The target is an RNA-binding protein containing a Zn ribbon, from Marinitoga; the sequence used here may be a single domain of it. The site lies near the N-terminus of that sequence, on a mostly helical surface where aliphatic side chains sit among charged and polar ones.

Target sequence: MKEIKDILYELSSKNNVIKKIMLLDEIKNKISAILDKYNFTSVEVVDIDLKTSTLFLYVENNYIKQEILFKKNKLIKEINNSLQIDRIKSIKFTGGAVR

The starting design is a minibinder of 94 residues: HHLSKRERKALKAIKKLARKIAKFAKKEYRKAKRAGVKKAKRRRKYRRALRSAFRTIRKAVRKKYKNKLLEELVEEEMEELEELFEIEMEEIDQ

Modelled complex:
């Protein structure tokens, strides 16, 4: 497991498809602890745009969405502090059926 | 030419990664069709992207493990995923 992750980490620098997949996986794993810290429930990591370094979240609850926006810069810093593959610059919301 | 325990774990993880990449390529192909990218262009782009990612993985596996059987099993999985991807592009284009 760790051995293959080292290979995949090295490969992410050479192939954008691998980079995107590895970065999304890393964010999904790391964001869970951060979301739990703030008691943010029902947040789904949907996608990342490598060109704009933008993380796209699906969040149904409008109060949680507002809190994420209020803490946006802090959340970006906390996420980036734990990332090895790349960094994000922005968070946006996507795909809400009620919107 | 046999697979150690270490190499069997690696094979499992590599297959999982290859499947993720193929699912991603399908998702991006569908997006490209809905965005109006022409059929010939989107087929060429995503075939190339999938093959390039798989080639990159195979090179790393060959270099790291130096085990021909492992390399052959990885290649077999990737060939099956490429064939499936061809079928999926046809289905999306219908």
């Amino acid at each position: 497991m760790k051995e293959i992750k080292d290979i995949l980490y090295e490969l992410s620098s050479k192939n954008n498809v691998i980079k995107k997949i590895m970065l999304l996986d890393e964010i999904k794993n790391k964001i869970s602890a951060i979301l739990d810290k703030y008691n943010f429930t029902s947040v789904e990591v949907v996608d990342i745009d490598l060109k704009t370094s933008t993380l796209f979240l699906y969040v149904e609850n409008n109060y949680i969405k507002q809190e994420i926006l209020f803490k946006k810069n802090k959340l970006i810093k906390e996420i980036n502090n734990s990332l090895q593959i790349d960094r994000i610059k922005s968070i946006k919301f996507t795909g809400g059926a009620v919107r | 030419h046999h697979l150690s325990k270490r190499e069997r774990k690696a094979l499992k993880a590599i297959k999982k990664l290859a499947r993720k990449i193929a699912k991603f390529a399908k998702k991006e192909y569908r997006k490209a069709k809905r965005a109006g990218v022409k059929k010939a262009k989107r087929r060429r782009k995503y075939r190339r992207a999938l093959r390039s990612a798989f080639r990159t993985i195979r090179k790393a596996v060959r270099k790291k493990y130096k085990n021909k059987l492992l390399e052959e099993l990885v290649e077999e999985e990737m060939e099956e995923l490429e064939e499936l991807f061809e079928i999926e592009m046809e289905e999306i284009d219908q």

All structures and effects on binding described here are computed, and however reasonable they look, none has been measured. Each mutant is compared with the parent sequence, meaning the best design up to that point. At the outset this is the starting design, which cannot be placed on the target with confidence.

F24Y + I57K lowers predicted affinity. The mutant adds a hydroxyl to an aromatic ring in binder helix 1 and puts a charge in place of a hydrophobic side chain in helix 2. Neither it nor the parent sequence has a dependable pose, so contacts cannot explain the result.

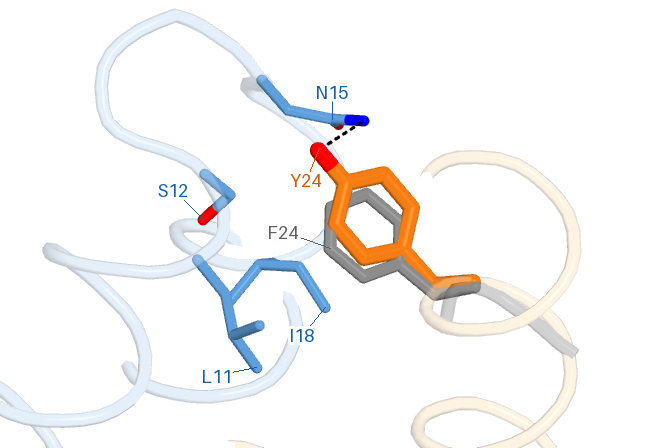
F24Y near target L11, S12, N15 and I18, with the old binder laid onto the new pose, the old side chain in gray, the new one in orange and target residues in blue. In every panel, a dashed line is a polar contact in that particular model; the discussion ignores those that don't recur across predictions.

With L17K, predicted affinity falls. Lysine replaces a leucine in binder helix 1, and the binding mode remains unresolved. The loss of nonpolar surface is a possible cause, since a charged group is much harder to bury.

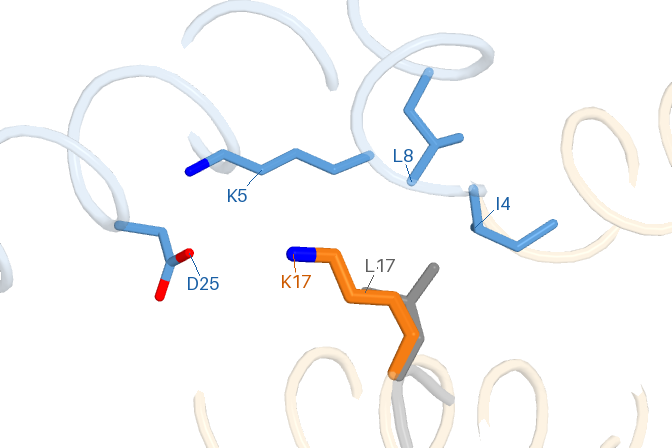
L17K beside target I4, K5, L8 and D25, with the old binder superposed on the new pose.

L17S + K31Y also brings a fall in predicted affinity. In binder helix 1, a leucine shrinks to a small polar serine and a lysine becomes aromatic, with no reliable placement resulting. Both mutants that remove binder L17 fare worse, which suggests the leucine is useful, although K31Y may contribute here.

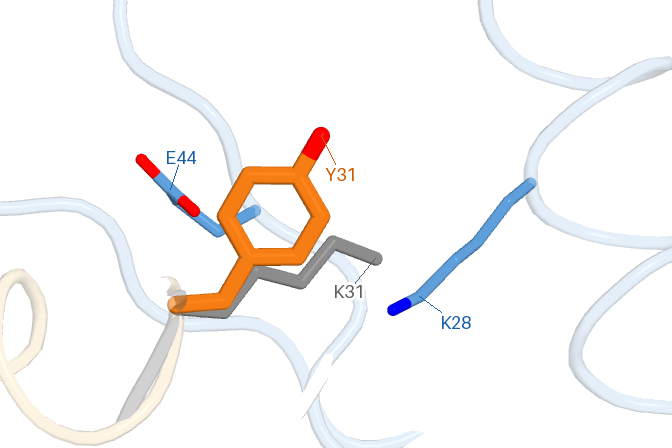
K31Y near target K28 and E44, with the old binder overlaid on the new pose.

For I21R + F24L, predicted affinity drops. These positions are about a turn apart on binder helix 1, so adding a charge and removing a ring plausibly erodes one hydrophobic patch. The pose is too uncertain to check this.

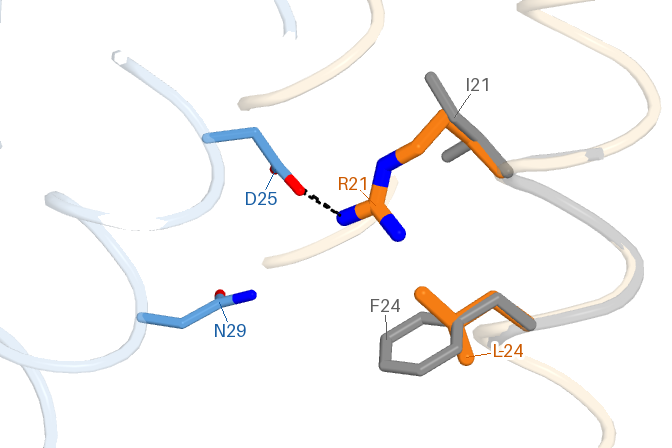
I21R + F24L with target D25 and N29, the old binder aligned to the new pose.

The mutant K20W + Y65N has lower predicted affinity. Binder helix 1 trades a flexible cation for a bulky indole, while helix 2 trades an aromatic ring for a short amide. No trustworthy interface is available to show which matters.

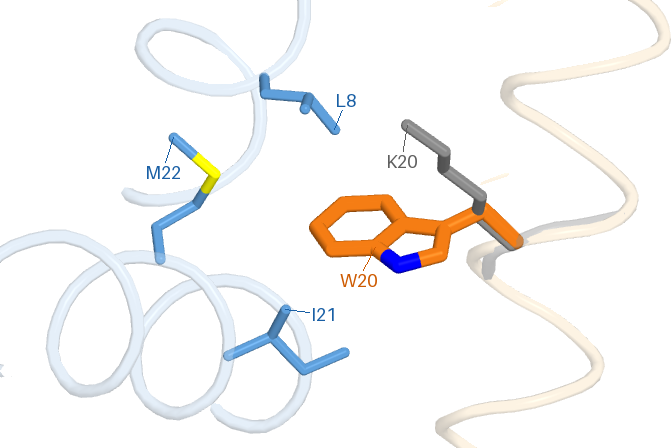
K20W near target L8, I21 and M22, with the old binder laid over the new pose.

After K27Y + T56K, predicted affinity declines. The pair removes a lysine from binder helix 1 and adds one to helix 2, preserving the net charge. The binder's position on the target is still unsettled, and the cause of the decline is unclear.

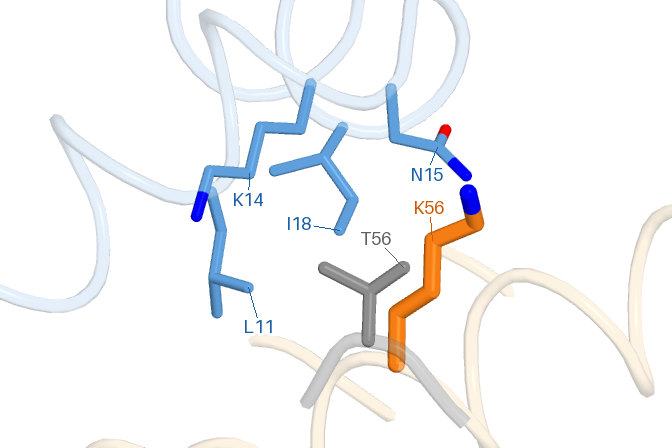
T56K among target L11, K14, N15 and I18.

R6L + A60K reduces predicted affinity. Leucine replaces an arginine early in binder helix 1, and a long, charged lysine replaces an alanine in helix 2. There are again no reliable contacts to interpret, and the starting design remains the parent sequence.

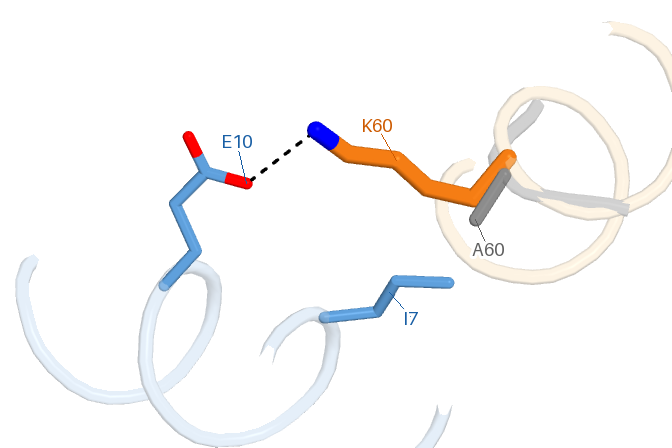
A60K beside target I7 and E10, with the old binder superposed on the new pose.

With R6M + K64R, predicted affinity rises sharply. The binder now takes a well-defined pose, in which M6 on helix 1 rests against target M1 and I4, while R64 on helix 2 lies against target I7 and forms a salt bridge with target E10. Flexible, uncharged methionine plausibly suits those nonpolar neighbors better than arginine does. At position 64, arginine keeps lysine's charge but offers a longer reach and a broad hydrogen-bonding group for a carboxylate. Neither change is tested alone, so the credit cannot be divided. Both enter the parent sequence.

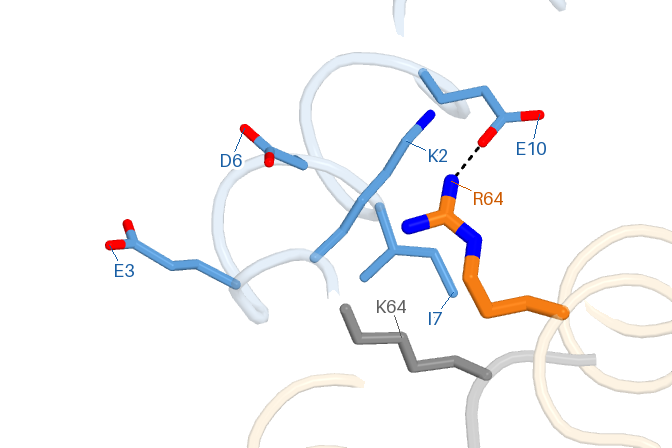
K64R with target K2, E3, D6, I7 and E10.

A13W + F24I sends predicted affinity steeply down. In the parent sequence, helix 1 residue A13 only grazes target I4, whereas binder F24 spreads across target V17, K20 and I21. The mutant loses the defined pose. Tryptophan may be too large for its place, isoleucine may fail to cover the surface that the flat ring covers, or both.

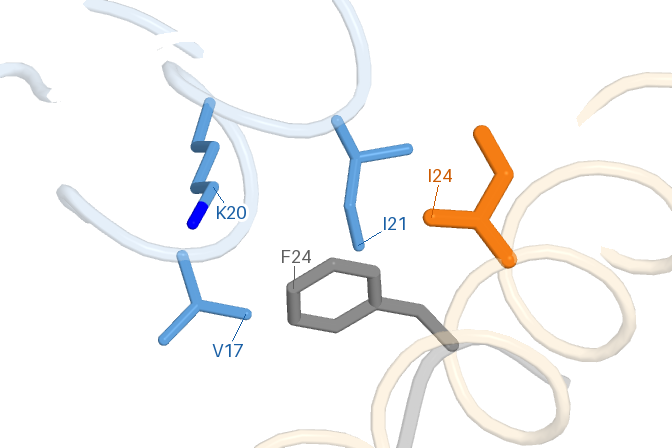
F24I beside target V17, K20 and I21.

For T56A + R64L, the fall in predicted affinity is large. Before the changes, T56 on binder helix 2 touches target K14, N15 and I18, and binder R64 engages target I7 and E10; afterwards the placement is uncertain. Alanine offers less packing surface than threonine, and leucine cannot form a salt bridge, so either could be responsible.

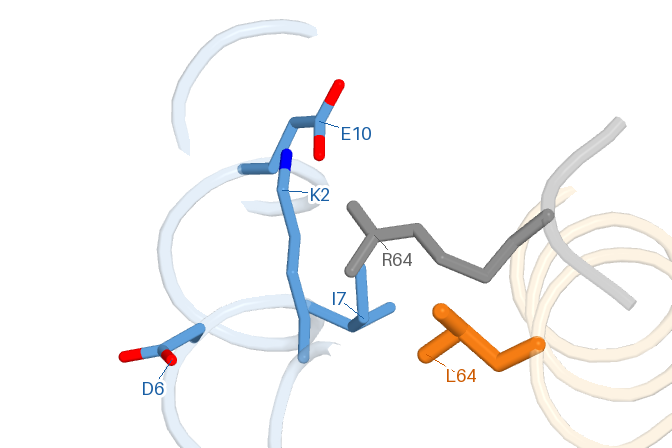
R64L with target K2, D6, I7 and E10.

I21F + F24V greatly lowers predicted affinity. Binder I21 normally sits against target I18 and I21, next to the patch covered by binder F24. The mutant in effect moves the aromatic ring back one helical turn, and it no longer docks convincingly. Both positions stay hydrophobic, which suggests that side-chain shape matters here too.

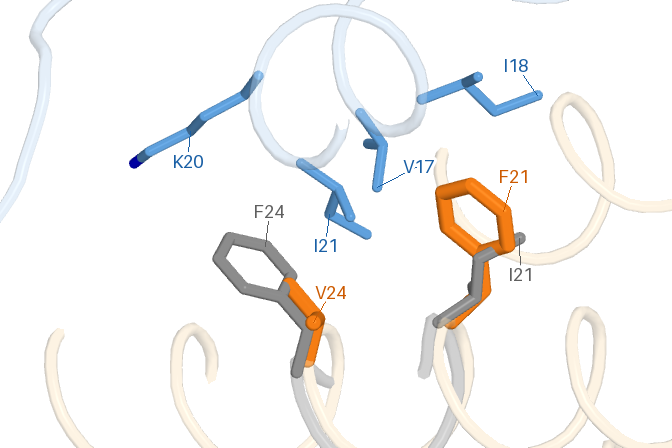
I21F + F24V facing target V17, I18, K20 and I21.

With M6Y + I21F, predicted affinity falls far below that of the parent sequence. Rigid rings replace the methionine that meets target M1 and I4 and the isoleucine that meets target I18 and I21, and no clear pose survives. I21F is shared with the preceding mutant and so comes under suspicion, but neither pair isolates it.

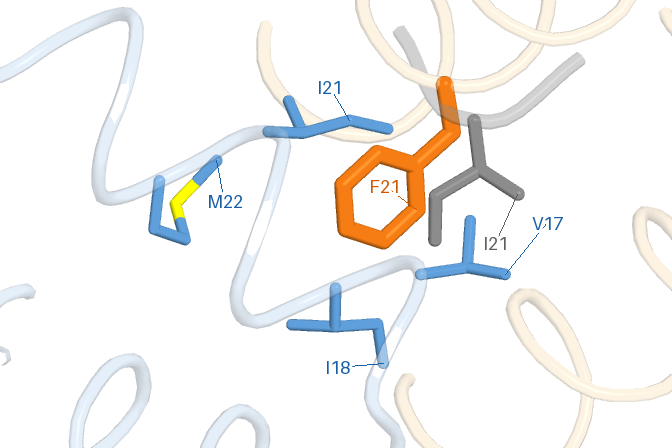
I21F among target V17, I18, I21 and M22.

R34W + A53F produces a steep drop in predicted affinity. R34 in binder helix 1 has no persistent contact with the target, while A53 in helix 2 lies directly against target I18. The mutant cannot be placed reliably. Where a methyl group already reaches the target, a phenyl ring probably lacks room, though an effect of R34W is not excluded.

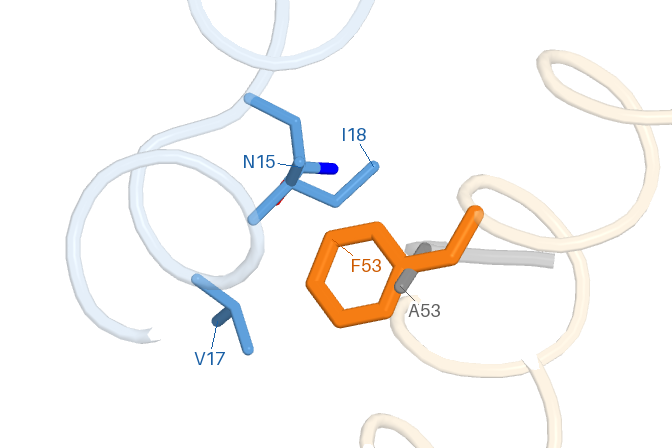
A53F near target N15, V17 and I18.

A60V raises predicted affinity. Alanine at this helix 2 position touches only target L11; valine keeps that contact and also reaches target E10 and K14. Its extra methyl groups probably fill space between the leucine and the aliphatic stems of those charged residues. Unlike the lysine tried here alongside R6L, it adds little length and no charge. V60 is carried forward in the parent sequence.

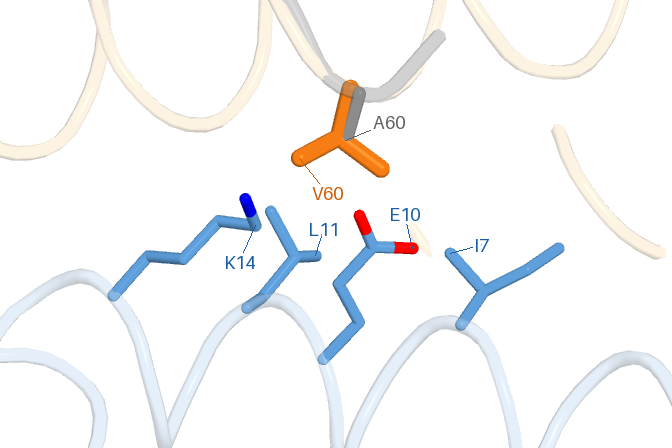
A60V with target I7, E10, L11 and K14.

On making A53N, predicted affinity falls sharply. The asparagine gives up alanine's contact with target I18, instead touching target V17 and hydrogen bonding to target N15. Binder T56 also gains a hydrogen bond to that asparagine, but binder S52 loses its own. Packing is lost between binder T56 and target K14, and between binder K9 and target I4. The new hydrogen bonds apparently do not repay the disturbed fit. Together with the A53F mutant, this suggests that position 53 needs to stay small.

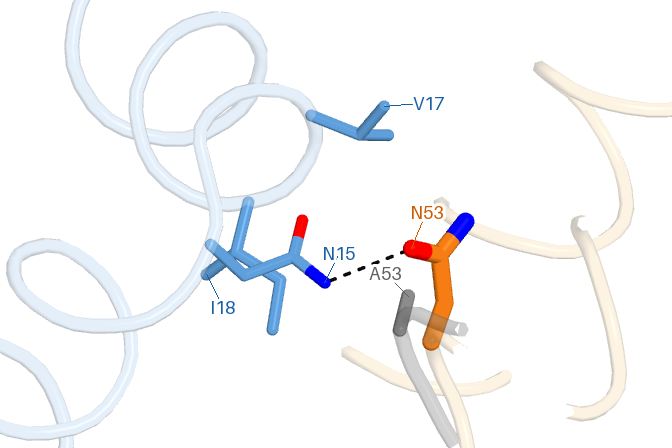
A53N beside target N15, V17 and I18.

K20R + V60Y cuts predicted affinity heavily. Binder R20 preserves the salt bridge to target D25 but loses lysine's packing against target I21. Binder Y60 touches target I7, E10 and L11 and leaves target K14, while binder R64 loses both its contact with target I7 and its salt bridge to target E10. The tyrosine may be crowding the arginine away from its partners, although the two changes are not separated. New contacts from binder L17 to target L8 and from binder R34 to target R99, including a hydrogen bond to the latter's backbone, do not compensate.

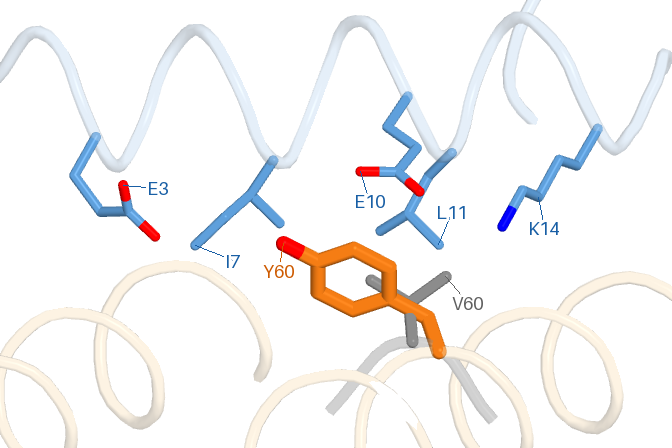
V60Y among target E3, I7, E10, L11 and K14.

For A22R + A25L, predicted affinity rises. Neither alanine in binder helix 1 makes a lasting contact with the target, and nor does the new R22, but L25 reaches target V17. The leucine plausibly extends the hydrophobic patch beside binder F24. An indirect contribution from the arginine, through helix stability or charge, remains possible. The parent sequence takes on both changes.

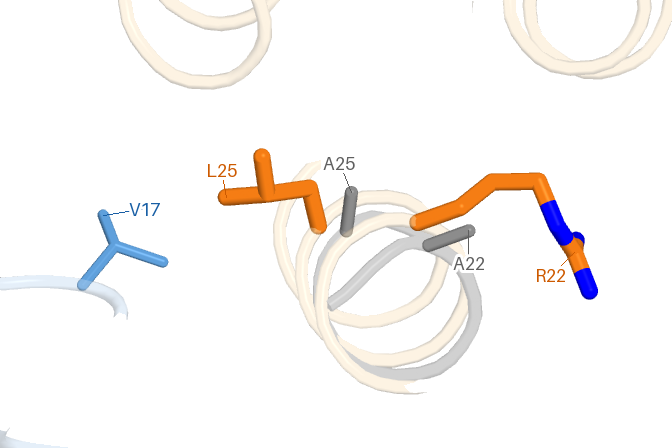
A22R + A25L with target V17.

A13F + I21M lowers predicted affinity. Binder F13 reaches target I4, I7 and L8, where alanine only brushes I4, and binder M21 retains the contacts with target I18 and I21. Elsewhere, binder L17 picks up target M22, binder T56 picks up target I18, and binder R64 hydrogen bonds to the backbone of target D6, while binder I57 parts from target L11. These mostly added contacts do not readily explain the fall; the lost packing or methionine's greater flexibility might outweigh them.

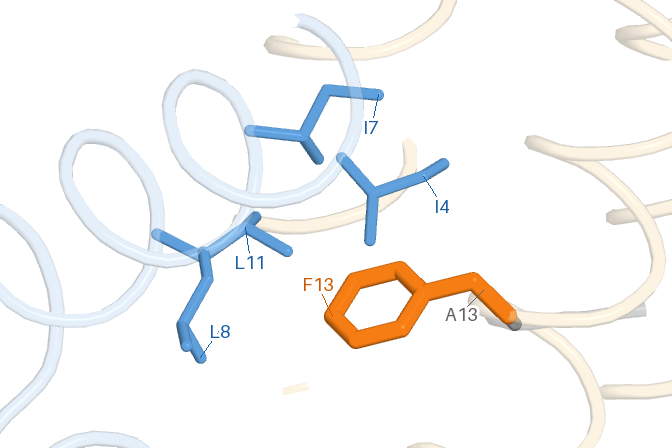
A13F next to target I4, I7, L8 and L11.

With I21F alone, predicted affinity drops steeply. The isoleucine's fit against target I18 and I21 gives way to an unresolved pose. This change is therefore enough by itself to disrupt the modelled interface. Since the mutants carrying arginine or methionine here also fare worse, the position appears to prefer a compact, branched hydrophobic side chain.

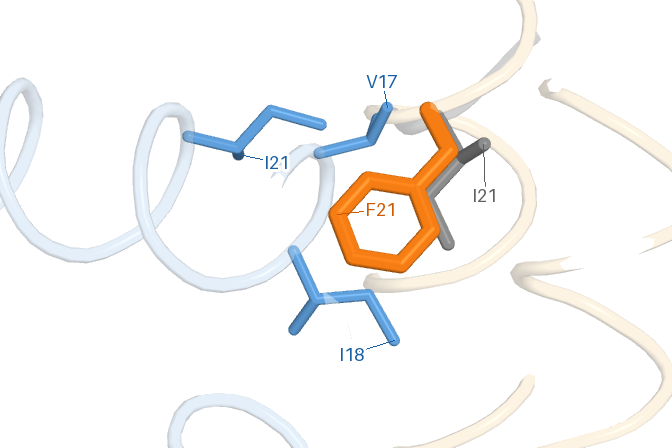
I21F near target V17, I18 and I21, with the mutant laid onto the earlier design's pose.

The best design overall carries R6M + A22R + A25L + A60V + K64R. It has a confidently modelled interface and far higher predicted affinity than the starting design.

Its sequence is: HHLSKMERKALKAIKKLARKIRKFLKKEYRKAKRAGVKKAKRRRKYRRALRSAFRTIRKVVRKRYKNKLLEELVEEEMEELEELFEIEMEEIDQ

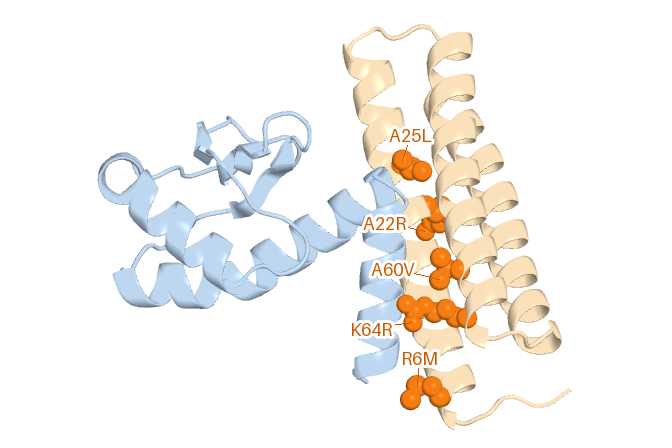
The whole final complex, with the target in pale blue, the binder in pale orange and the side chains that differ from the start as orange spheres.

Against this target, the predictions favor two helices that cover the aliphatic surface with closely fitted side chains and pair with the acidic residues at its edges. On binder helix 1, that means leucine at 17 against target I18, isoleucine at 21 against target I18 and I21, phenylalanine at 24 across target V17, K20 and I21, and leucine at 25 on target V17. Binder K20 both packs against target I21 and pairs with target D25. Near the target's N-terminus, binder K9 meets target I4, and binder M6, favored jointly with R64, lies against target E3 in the final model.

On binder helix 2, the predictions favor a small alanine at 53 against target I18, a hydrophobic isoleucine at 57 on target L11, and a modestly sized valine at 60 on target E10 and L11. Arginine at 64 supplies the salt bridge to target E10 and, with binder Y65, covers target I7. Binder S52 hydrogen bonds to target N15, and binder T56 rests against target K14 and N15. Binder K63 sits near the like charge of target K14, a possible liability that no mutant tests.

The clearest things to avoid, each shown by a single change, are phenylalanine at binder position 21 and asparagine at 53. Paired changes also argue, less directly, against large rings at 13, 53 and 60, against replacing binder F24 or removing the charge at 64, and against putting charges into the hydrophobic face. Extra contacts do not reliably raise predicted affinity, especially when they come at the expense of existing packing or a salt bridge.